Fitting a nanobody to a bacterial transposase domain protein

The surface this nanobody covers is almost entirely helical, formed by stretches near the two ends of the target chain. The target is a bacterial transposase DDE domain-containing protein, possibly just one domain of it. All structures here are models, and every effect on binding is a computed estimate that no experiment has tested.

Target sequence: MKKTRFVSSDPELQLRGRLVRSLGALRKMLPGSFVERRRRCGRPNCRCADGQHLHSQYQLSVLAEGKLKTYNVPAAQAELVRHRVGLHRRFEKAAAMISALNLRRWLRQSKPREQ

Starting nanobody: QVKLQQSGGGLVQPGGSLRLSCAASESISGLYMMGWYRQAPGNQRELVATILSNGGTVYADSVKGRFTISRDNAKNTVYLQMNNLEPGDTAVYYCNLAIVRRGNLIADYWGQGTQVTVSS

Computed backbone of the complex, before any changes:
């Protein structure tokens, strides 16, 4: 027996509902790309000068207003920032799926002409 | 461009089983949905079952517990195992692959259709 107020008979709407409900866990997302680089620091007295004991440098690169801005990420925050950028990747995927489902449904219902 | 080749289907008695297959012509990476819709004469095409790129599955209420969708990534193929078939399952079954790209670019591919007939 189906209950009309809670269970959609349309599995596409059920899928969309699951995707929408998943968004709350992503609220602390950060934009951009997280990158680890191994570098020499440029000082001749540093261990990294031999090329075998390179420093890790962590960067967050964000595209803003058509320009790439790069921020230094302190090592103590590296895992947190990497995680939060990952949340943004998940958000992009969920939003794309929701949009795709809505477009498919709109095309079926409205049958607009493609130009 | 991806082509979908369906196989399986046919005539079966009520209570019988069939297995549908749908093979994509190339490997699909990224975000997608792949599964089946069905259309009986006089009706609109309806979603039966789909599997997401992350492995999650969705079924129509009318087929839950009777149908199982699965995926073999090595063969770029999805399968629909249909058990305890009923006359109401009679329809043309279409495989669908929807690929979703960054920036909301959507590619939507359909198989040729296969007839499933459940009749005594």
């Amino acid at each position: 027996m189906k209950k009309t107020r809670f269970v959609s008979s349309d599995p596409e709407l059920q899928l969309r509902g699951r995707l929408v409900r998943s968004l709350g866990a992503l609220r602390k997302m950060l934009p951009g790309s997280f990158v680890e680089r191994r570098r020499r620091c440029g000082r001749p007295n540093c261990r990294c000068a031999d090329g075998q004991h390179l420093h890790s440098q962590y960067q967050l690169s964000v595209l803003a207003e058509g320009k790439l801005k790069t921020y230094n990420v302190p090592a103590a925050q590296a895992e947190l920032v990497r995680h939060r950028v990952g949340l943004h990747r998940r958000f992009e995927k969920a939003a794309a799926m929701i949009s795709a489902l809505n477009l498919r449904r709109w095309l079926r219902q409205s049958k607009p002409r493609e130009q | 461009q991806v082509k979908l080749q369906q196989s399986g289907g046919g005539l079966v008695q009520p209570g019988g089983s069939l297995r549908l297959s749908c093979a994509a012509s190339e490997s699909i990476s990224g975000l997608y949905m792949m599964g089946w819709y069905r259309q009986a004469p006089g009706n609109q095409r309806e979603l039966v079952a789909t599997i997401l790129s992350n492995g999650g599955t969705v079924y129509a209420d009318s087929v839950k517990g009777r149908f199982t969708i699965s995926r073999d990534n090595a063969k770029n193929t999805v399968y629909l195992q249909m058990n305890n078939l009923e006359p109401g399952d009679t329809a043309v079954y279409y495989c669908n692959l929807a690929i979703v790209r960054r920036g909301n670019l959507i590619a939507d591919y359909w198989g040729q259709g296969t007839q499933v007939t459940v009749s005594s």

Residues are numbered sequentially along each chain, without an antibody numbering scheme. Each round alters the template, meaning the best design so far. At first that is the starting nanobody, which the modelling cannot place reliably on the target.

1. Problem: What does leucine in place of Met33 do in the binder's CDR1? Solution: Predicted binding is weaker. Leucine is similarly hydrophobic but branched and less flexible. Neither version docks convincingly, so no contact explains the drop, and methionine stays.

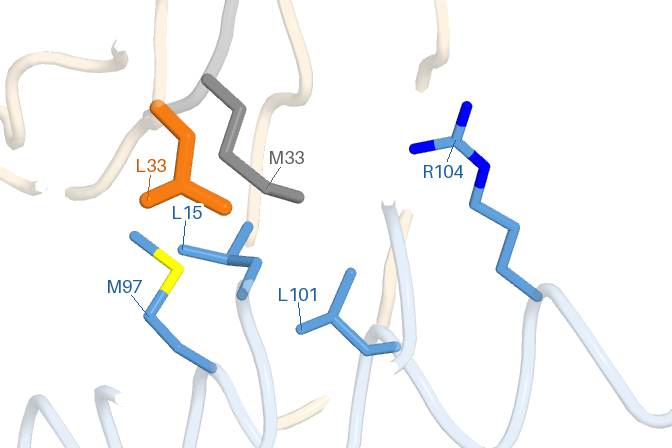
Leucine in place of Met33 near target Leu15, Met97, Leu101 and Arg104, with the old side chain gray, the new one orange and target residues blue. These views use one predicted model apiece and draw its polar contacts as dashes; some don't hold up in repeat predictions, and the text doesn't count them.

2. Problem: How does phenylalanine in place of Leu52, in CDR2, fare? Solution: The variant is a poorer predicted binder. The substitution trades a branched side chain for a larger, flat ring, but with both poses uncertain, the cause is unknown.

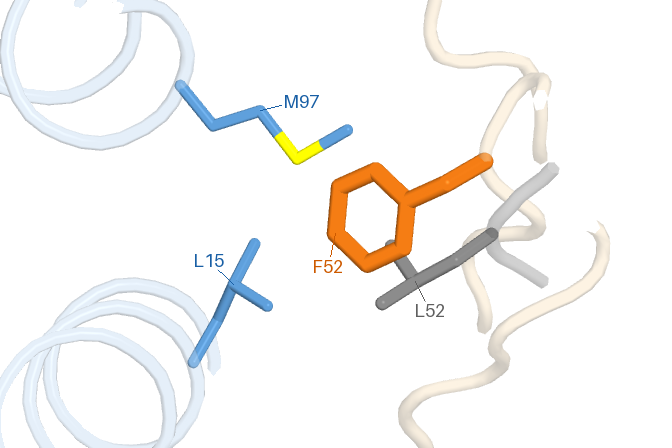
Phenylalanine in place of Leu52, with target Leu15 and Met97.

3. Problem: Does valine in place of Ile106, in CDR3, matter? Solution: Predicted binding is about the same. Valine keeps the branched shape with one carbon fewer. The binder still has no dependable position on the target, and isoleucine stays.

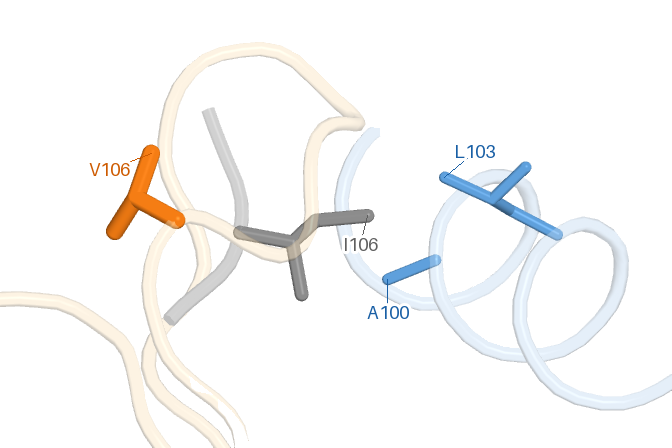
Valine in place of Ile106, with target Ala100 and Leu103.

4. Problem: What about leucine in place of Ile106? Solution: The score is essentially level. This variant does settle into a credible pose, with Leu106 against target Ala100, Leu101 and Arg104, a largely hydrophobic setting that would suit leucine. With no clear predicted gain, however, it is not carried forward.

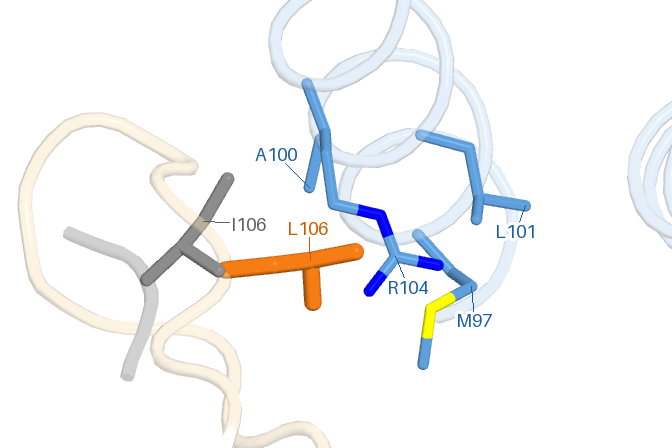
Leucine in place of Ile106, with the old binder laid onto the new pose beside target Met97, Ala100, Leu101 and Arg104.

5. Problem: What comes of tryptophan in place of Tyr59 in CDR2, with tyrosine in place of Asn96 and phenylalanine in place of Val100 in CDR3? Solution: The combination is expected to be a weaker binder. All three substitutions add aromatic bulk, but the pose remains unresolved and none can be blamed individually.

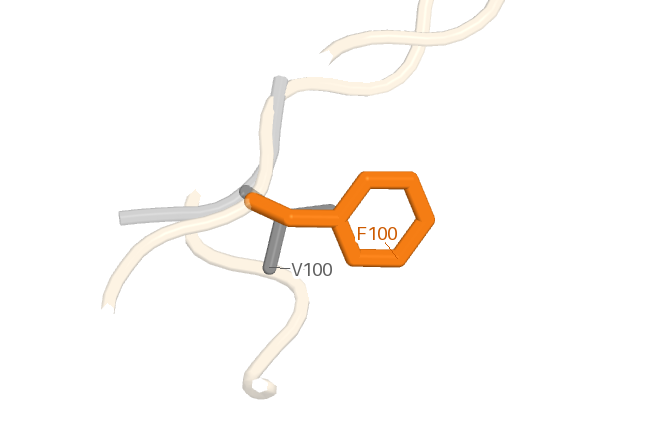
Phenylalanine in place of Val100, with no target residue close enough to draw.

6. Problem: How does the binder take arginine in place of Asp108, in CDR3? Solution: The charge reversal is predicted to diminish binding. Extra positive charge may be unwelcome near this arginine-rich target, although neither model is reliable enough to show a particular repulsion.

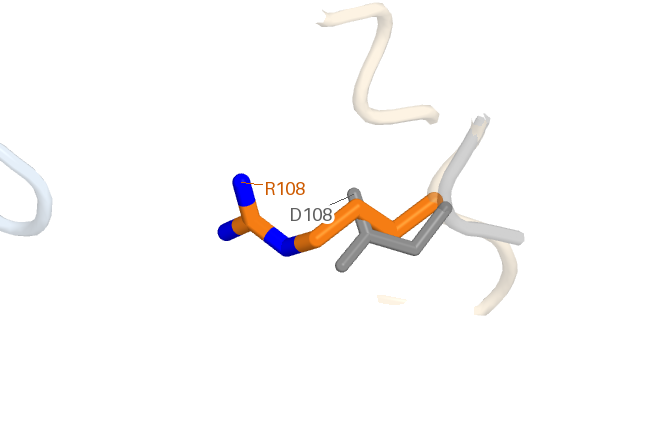
Arginine in place of Asp108, with no target residue within drawing range.

7. Problem: What happens with tyrosine in place of Leu52, glutamate in place of Gly56 and tyrosine in place of Val100? Solution: This variant is inferior by the score. It enlarges two CDR2 side chains and one in CDR3, and again yields no trustworthy pose that could separate their effects. The starting nanobody remains the template.

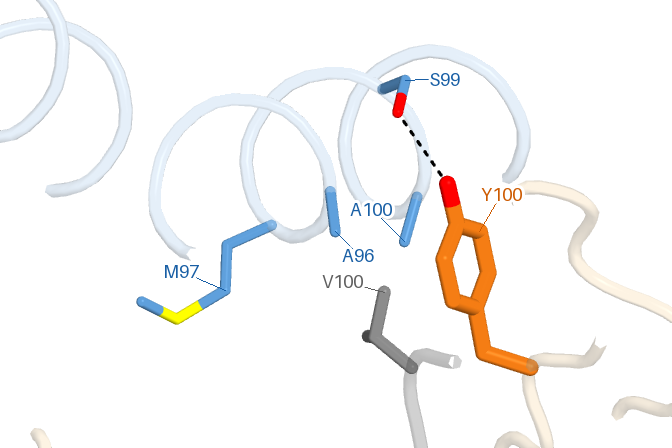
Tyrosine in place of Val100, with target Ala96, Met97, Ser99 and Ala100.

8. Problem: What does glycine in place of Val100 do to CDR3? Solution: It is predicted to boost binding, and this design becomes the template. The binder now has a defined pose, with Gly100 just grazing target Lys93, Ala96 and Met97. Since glycine offers no side chain, the likely benefit is room or flexibility for the loop to lie against the helix. That would fit the poorer showing of both combinations with a ring here.

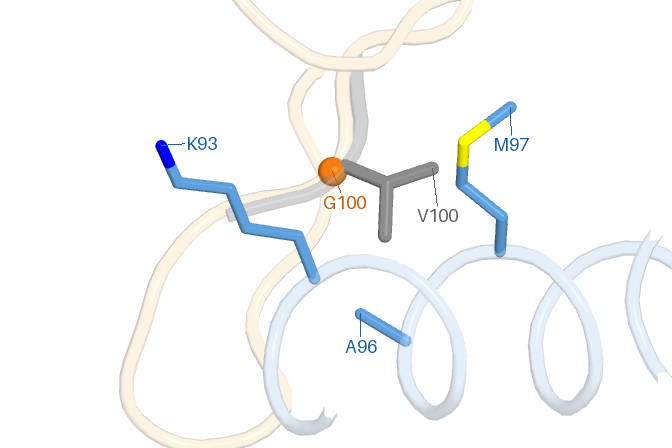
Glycine in place of Val100, with the old binder laid onto the new pose beside target Lys93, Ala96 and Met97.

9. Problem: On this template, how does phenylalanine in place of Leu52 perform? Solution: Predicted binding is far weaker. Leu52 rests against target Leu15 and Arg18, whereas the phenylalanine variant loses its reliable pose altogether. The ring may be hard to accommodate with the rest of the binder as it stands, so leucine is retained.

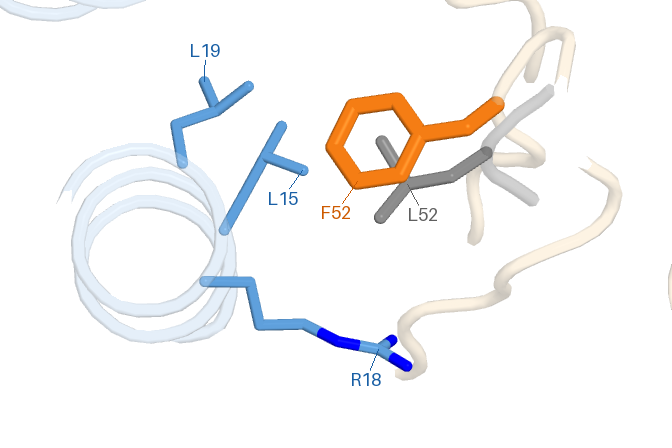
Phenylalanine in place of Leu52, with target Leu15, Arg18 and Leu19.

10. Problem: What is the effect of arginine in place of Leu105, in CDR3? Solution: The variant is a better predicted binder and takes over as the template. Both side chains only brush target Ala96, so the contacts do not explain the gain. Perhaps this peripheral position suits a charged, water-friendly residue better than a hydrophobic one.

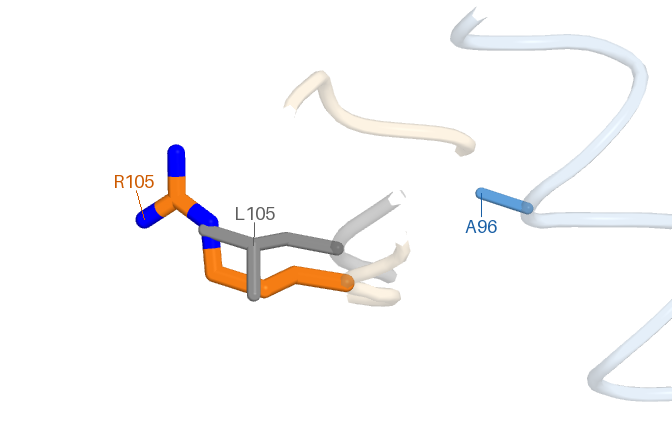
Arginine in place of Leu105, with target Ala96.

11. Problem: How does CDR2 respond to proline in place of Gly56? Solution: Predicted binding hardly moves. Proline presses against target Arg18, which glycine scarcely reaches. However, binder Thr57 loses its backbone hydrogen bond to that arginine and binder Val58 loses its packing there. The changes seem to cancel, and glycine stays.

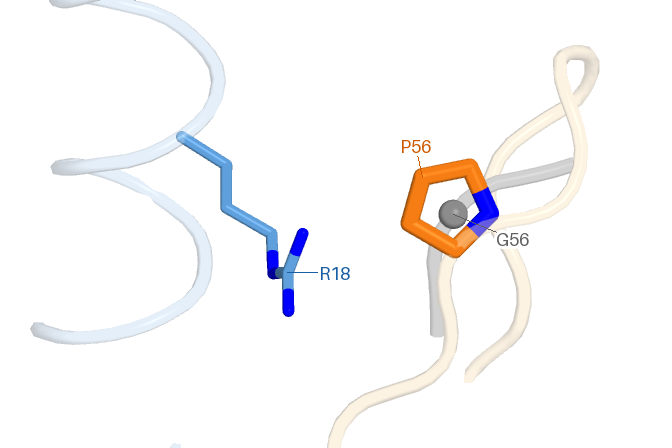
Proline in place of Gly56, with target Arg18.

12. Problem: What follows from serine in place of Gly100? Solution: The two designs are about equal by the score. Serine packs against target Lys93 and hydrogen-bonds to its backbone, while binder Ala98 and Ile106 gain contacts with target Met97 and Ala96, respectively. In exchange, binder Arg102 loses its packing against target Arg89 and Glu92 and its salt bridge to the latter. A small side chain appears tolerable, but the template keeps glycine.

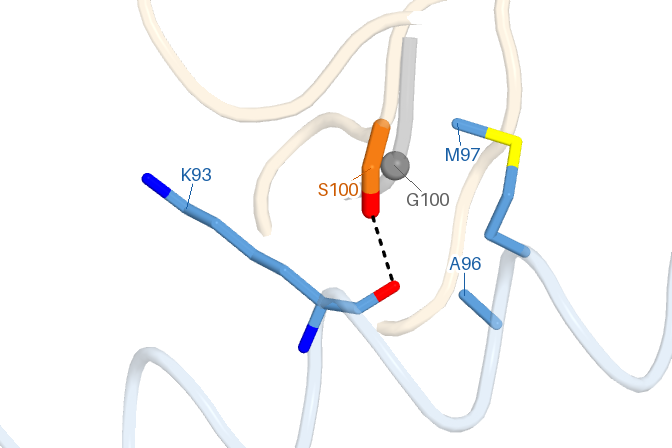
Serine in place of Gly100, with target Lys93, Ala96 and Met97.

13. Problem: How does tryptophan in place of Arg101, in CDR3, work out? Solution: The result is expected to be a weaker binder. Arginine lightly touches target Glu92, Lys93 and Ala96, and tryptophan only skims Glu92 and Ala96. Binder Arg102 also stops packing against target Glu92. The ring apparently finds little to bury itself against, while removing a positive charge near an acidic residue.

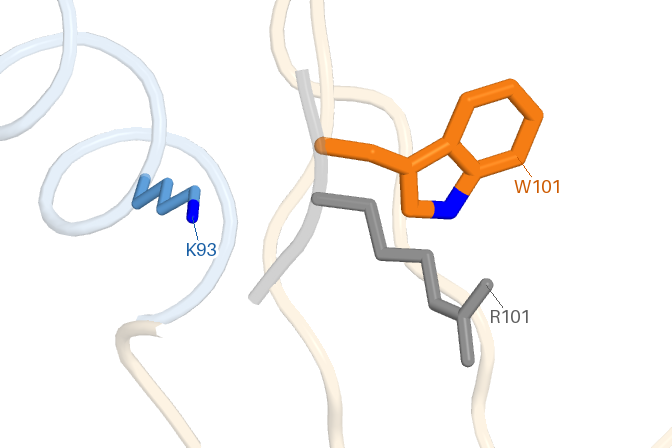
Tryptophan in place of Arg101, with target Lys93.

14. Problem: And tryptophan in place of Arg105? Solution: This substitution is predicted to diminish binding. Contact with target Ala96 stays marginal. Binder Asn104 gains a hydrogen bond to that alanine's backbone, but binder Arg102 loses its packing against target Glu92. Arginine, which stays, has now outscored both leucine and tryptophan, suggesting that hydrophobic bulk is wasted here.

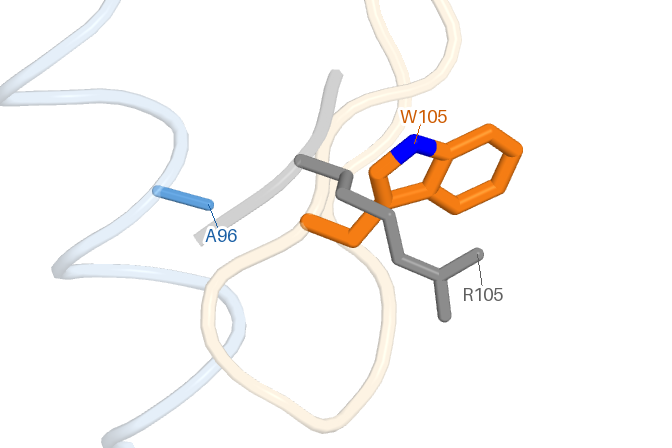
Tryptophan in place of Arg105, with target Ala96.

15. Problem: What results from aspartate in place of Thr50 in CDR2, aspartate in place of Gly100 and serine in place of Ile106? Solution: The variant is a much poorer predicted binder. In the template, Thr50 lies against target Leu15, Ile106 against target Ala100, and Gly100 close to the helix. The variant has no dependable pose. Putting charged or polar groups against largely nonpolar surface is a plausible cause, though the three effects cannot be separated.

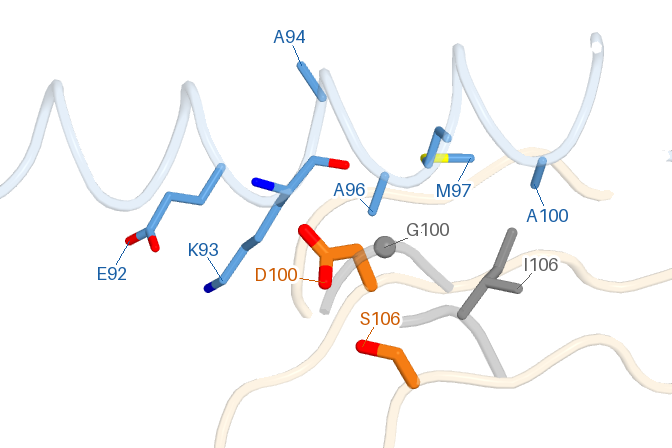
Aspartate in place of Gly100 and serine in place of Ile106, laid onto the earlier pose near target Lys93, Ala96, Met97 and Ala100.

16. Problem: How do phenylalanine in place of Leu52, leucine in place of Ala98 in CDR3 and valine in place of Ile106 behave together? Solution: Predicted binding is stronger, and all three are kept. Phe52 holds the contacts with target Leu15 and Arg18 and adds Leu19. Where Ala98 only grazes target Met97 and Arg104, Leu98 packs against Met97 and Ala100. Val106 extends its position's reach from target Ala100 to Ala96 and Met97. Binder Leu47 and Ala60 also gain packing against target Leu15 and Pro11, respectively, while binder Met33 and Arg102 lose theirs against target Leu101 and Glu92. Fuller hydrophobic coverage probably explains the gain, but no single substitution earns the credit: phenylalanine alone scores lower both times, so its fit seems to depend on its companions.

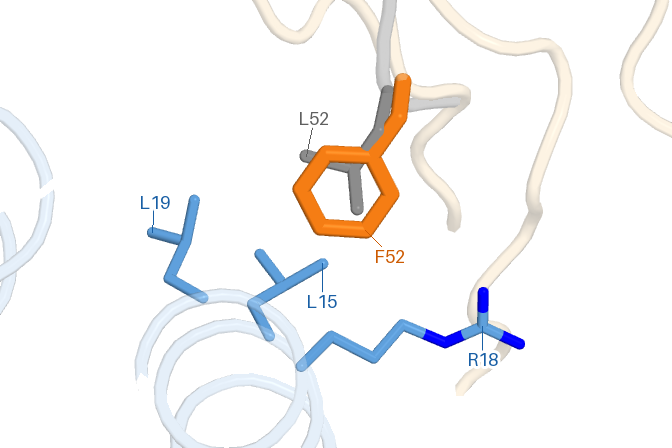
Phenylalanine in place of Leu52, shown beside target Leu15, Arg18 and Leu19.

The best design overall carries Phe52, Leu98, Gly100, Arg105 and Val106. It is expected to be a far stronger binder than the starting nanobody, though its modelled interface is only moderately confident.

Final nanobody: QVKLQQSGGGLVQPGGSLRLSCAASESISGLYMMGWYRQAPGNQRELVATIFSNGGTVYADSVKGRFTISRDNAKNTVYLQMNNLEPGDTAVYYCNLLIGRRGNRVADYWGQGTQVTVSS

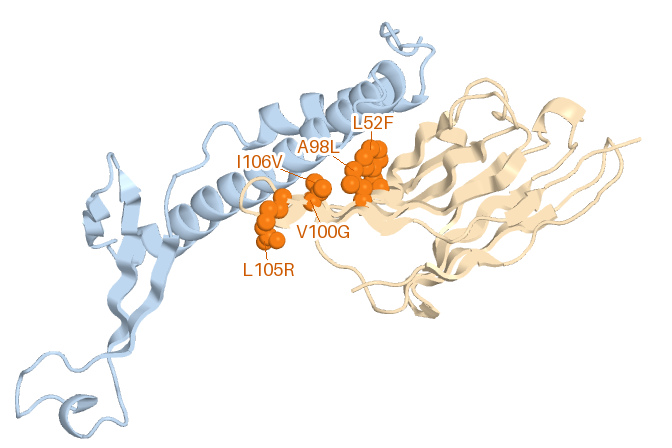
The final complex, with the target pale blue, the binder pale orange and side chains that differ from the start as orange spheres.

So what does this target want? The predictions favor nonpolar coverage of two neighboring patches. Binder Leu47, Thr50, Phe52 and Val58 gather around target Leu15, while binder Leu31, Leu98 and Val106 cover target Met97, the last two also reaching target Ala100. Binder Met33 spans both patches.

Polar partners complete the modelled interface. Target Arg104 forms a salt bridge with binder Asp108 and hydrogen bonds with binder Tyr37 and Asn96. Binder Tyr37 also bonds to target Glu12, the backbone of binder Thr57 to target Arg18, and binder Gln44 to the backbone of target Arg108. Binder Arg102 pairs with target Glu92, despite the like charge of nearby target Arg89.

Within the binder, the predictions favor glycine or serine at 100, arginine over tryptophan at 101 and 105, and an aliphatic side chain at 106. They disfavor leucine at 33, arginine at 108, and the tested combinations that add several large side chains or make the nonpolar contacts polar. Phenylalanine at 52 is favored only in the company of Leu98 and Val106.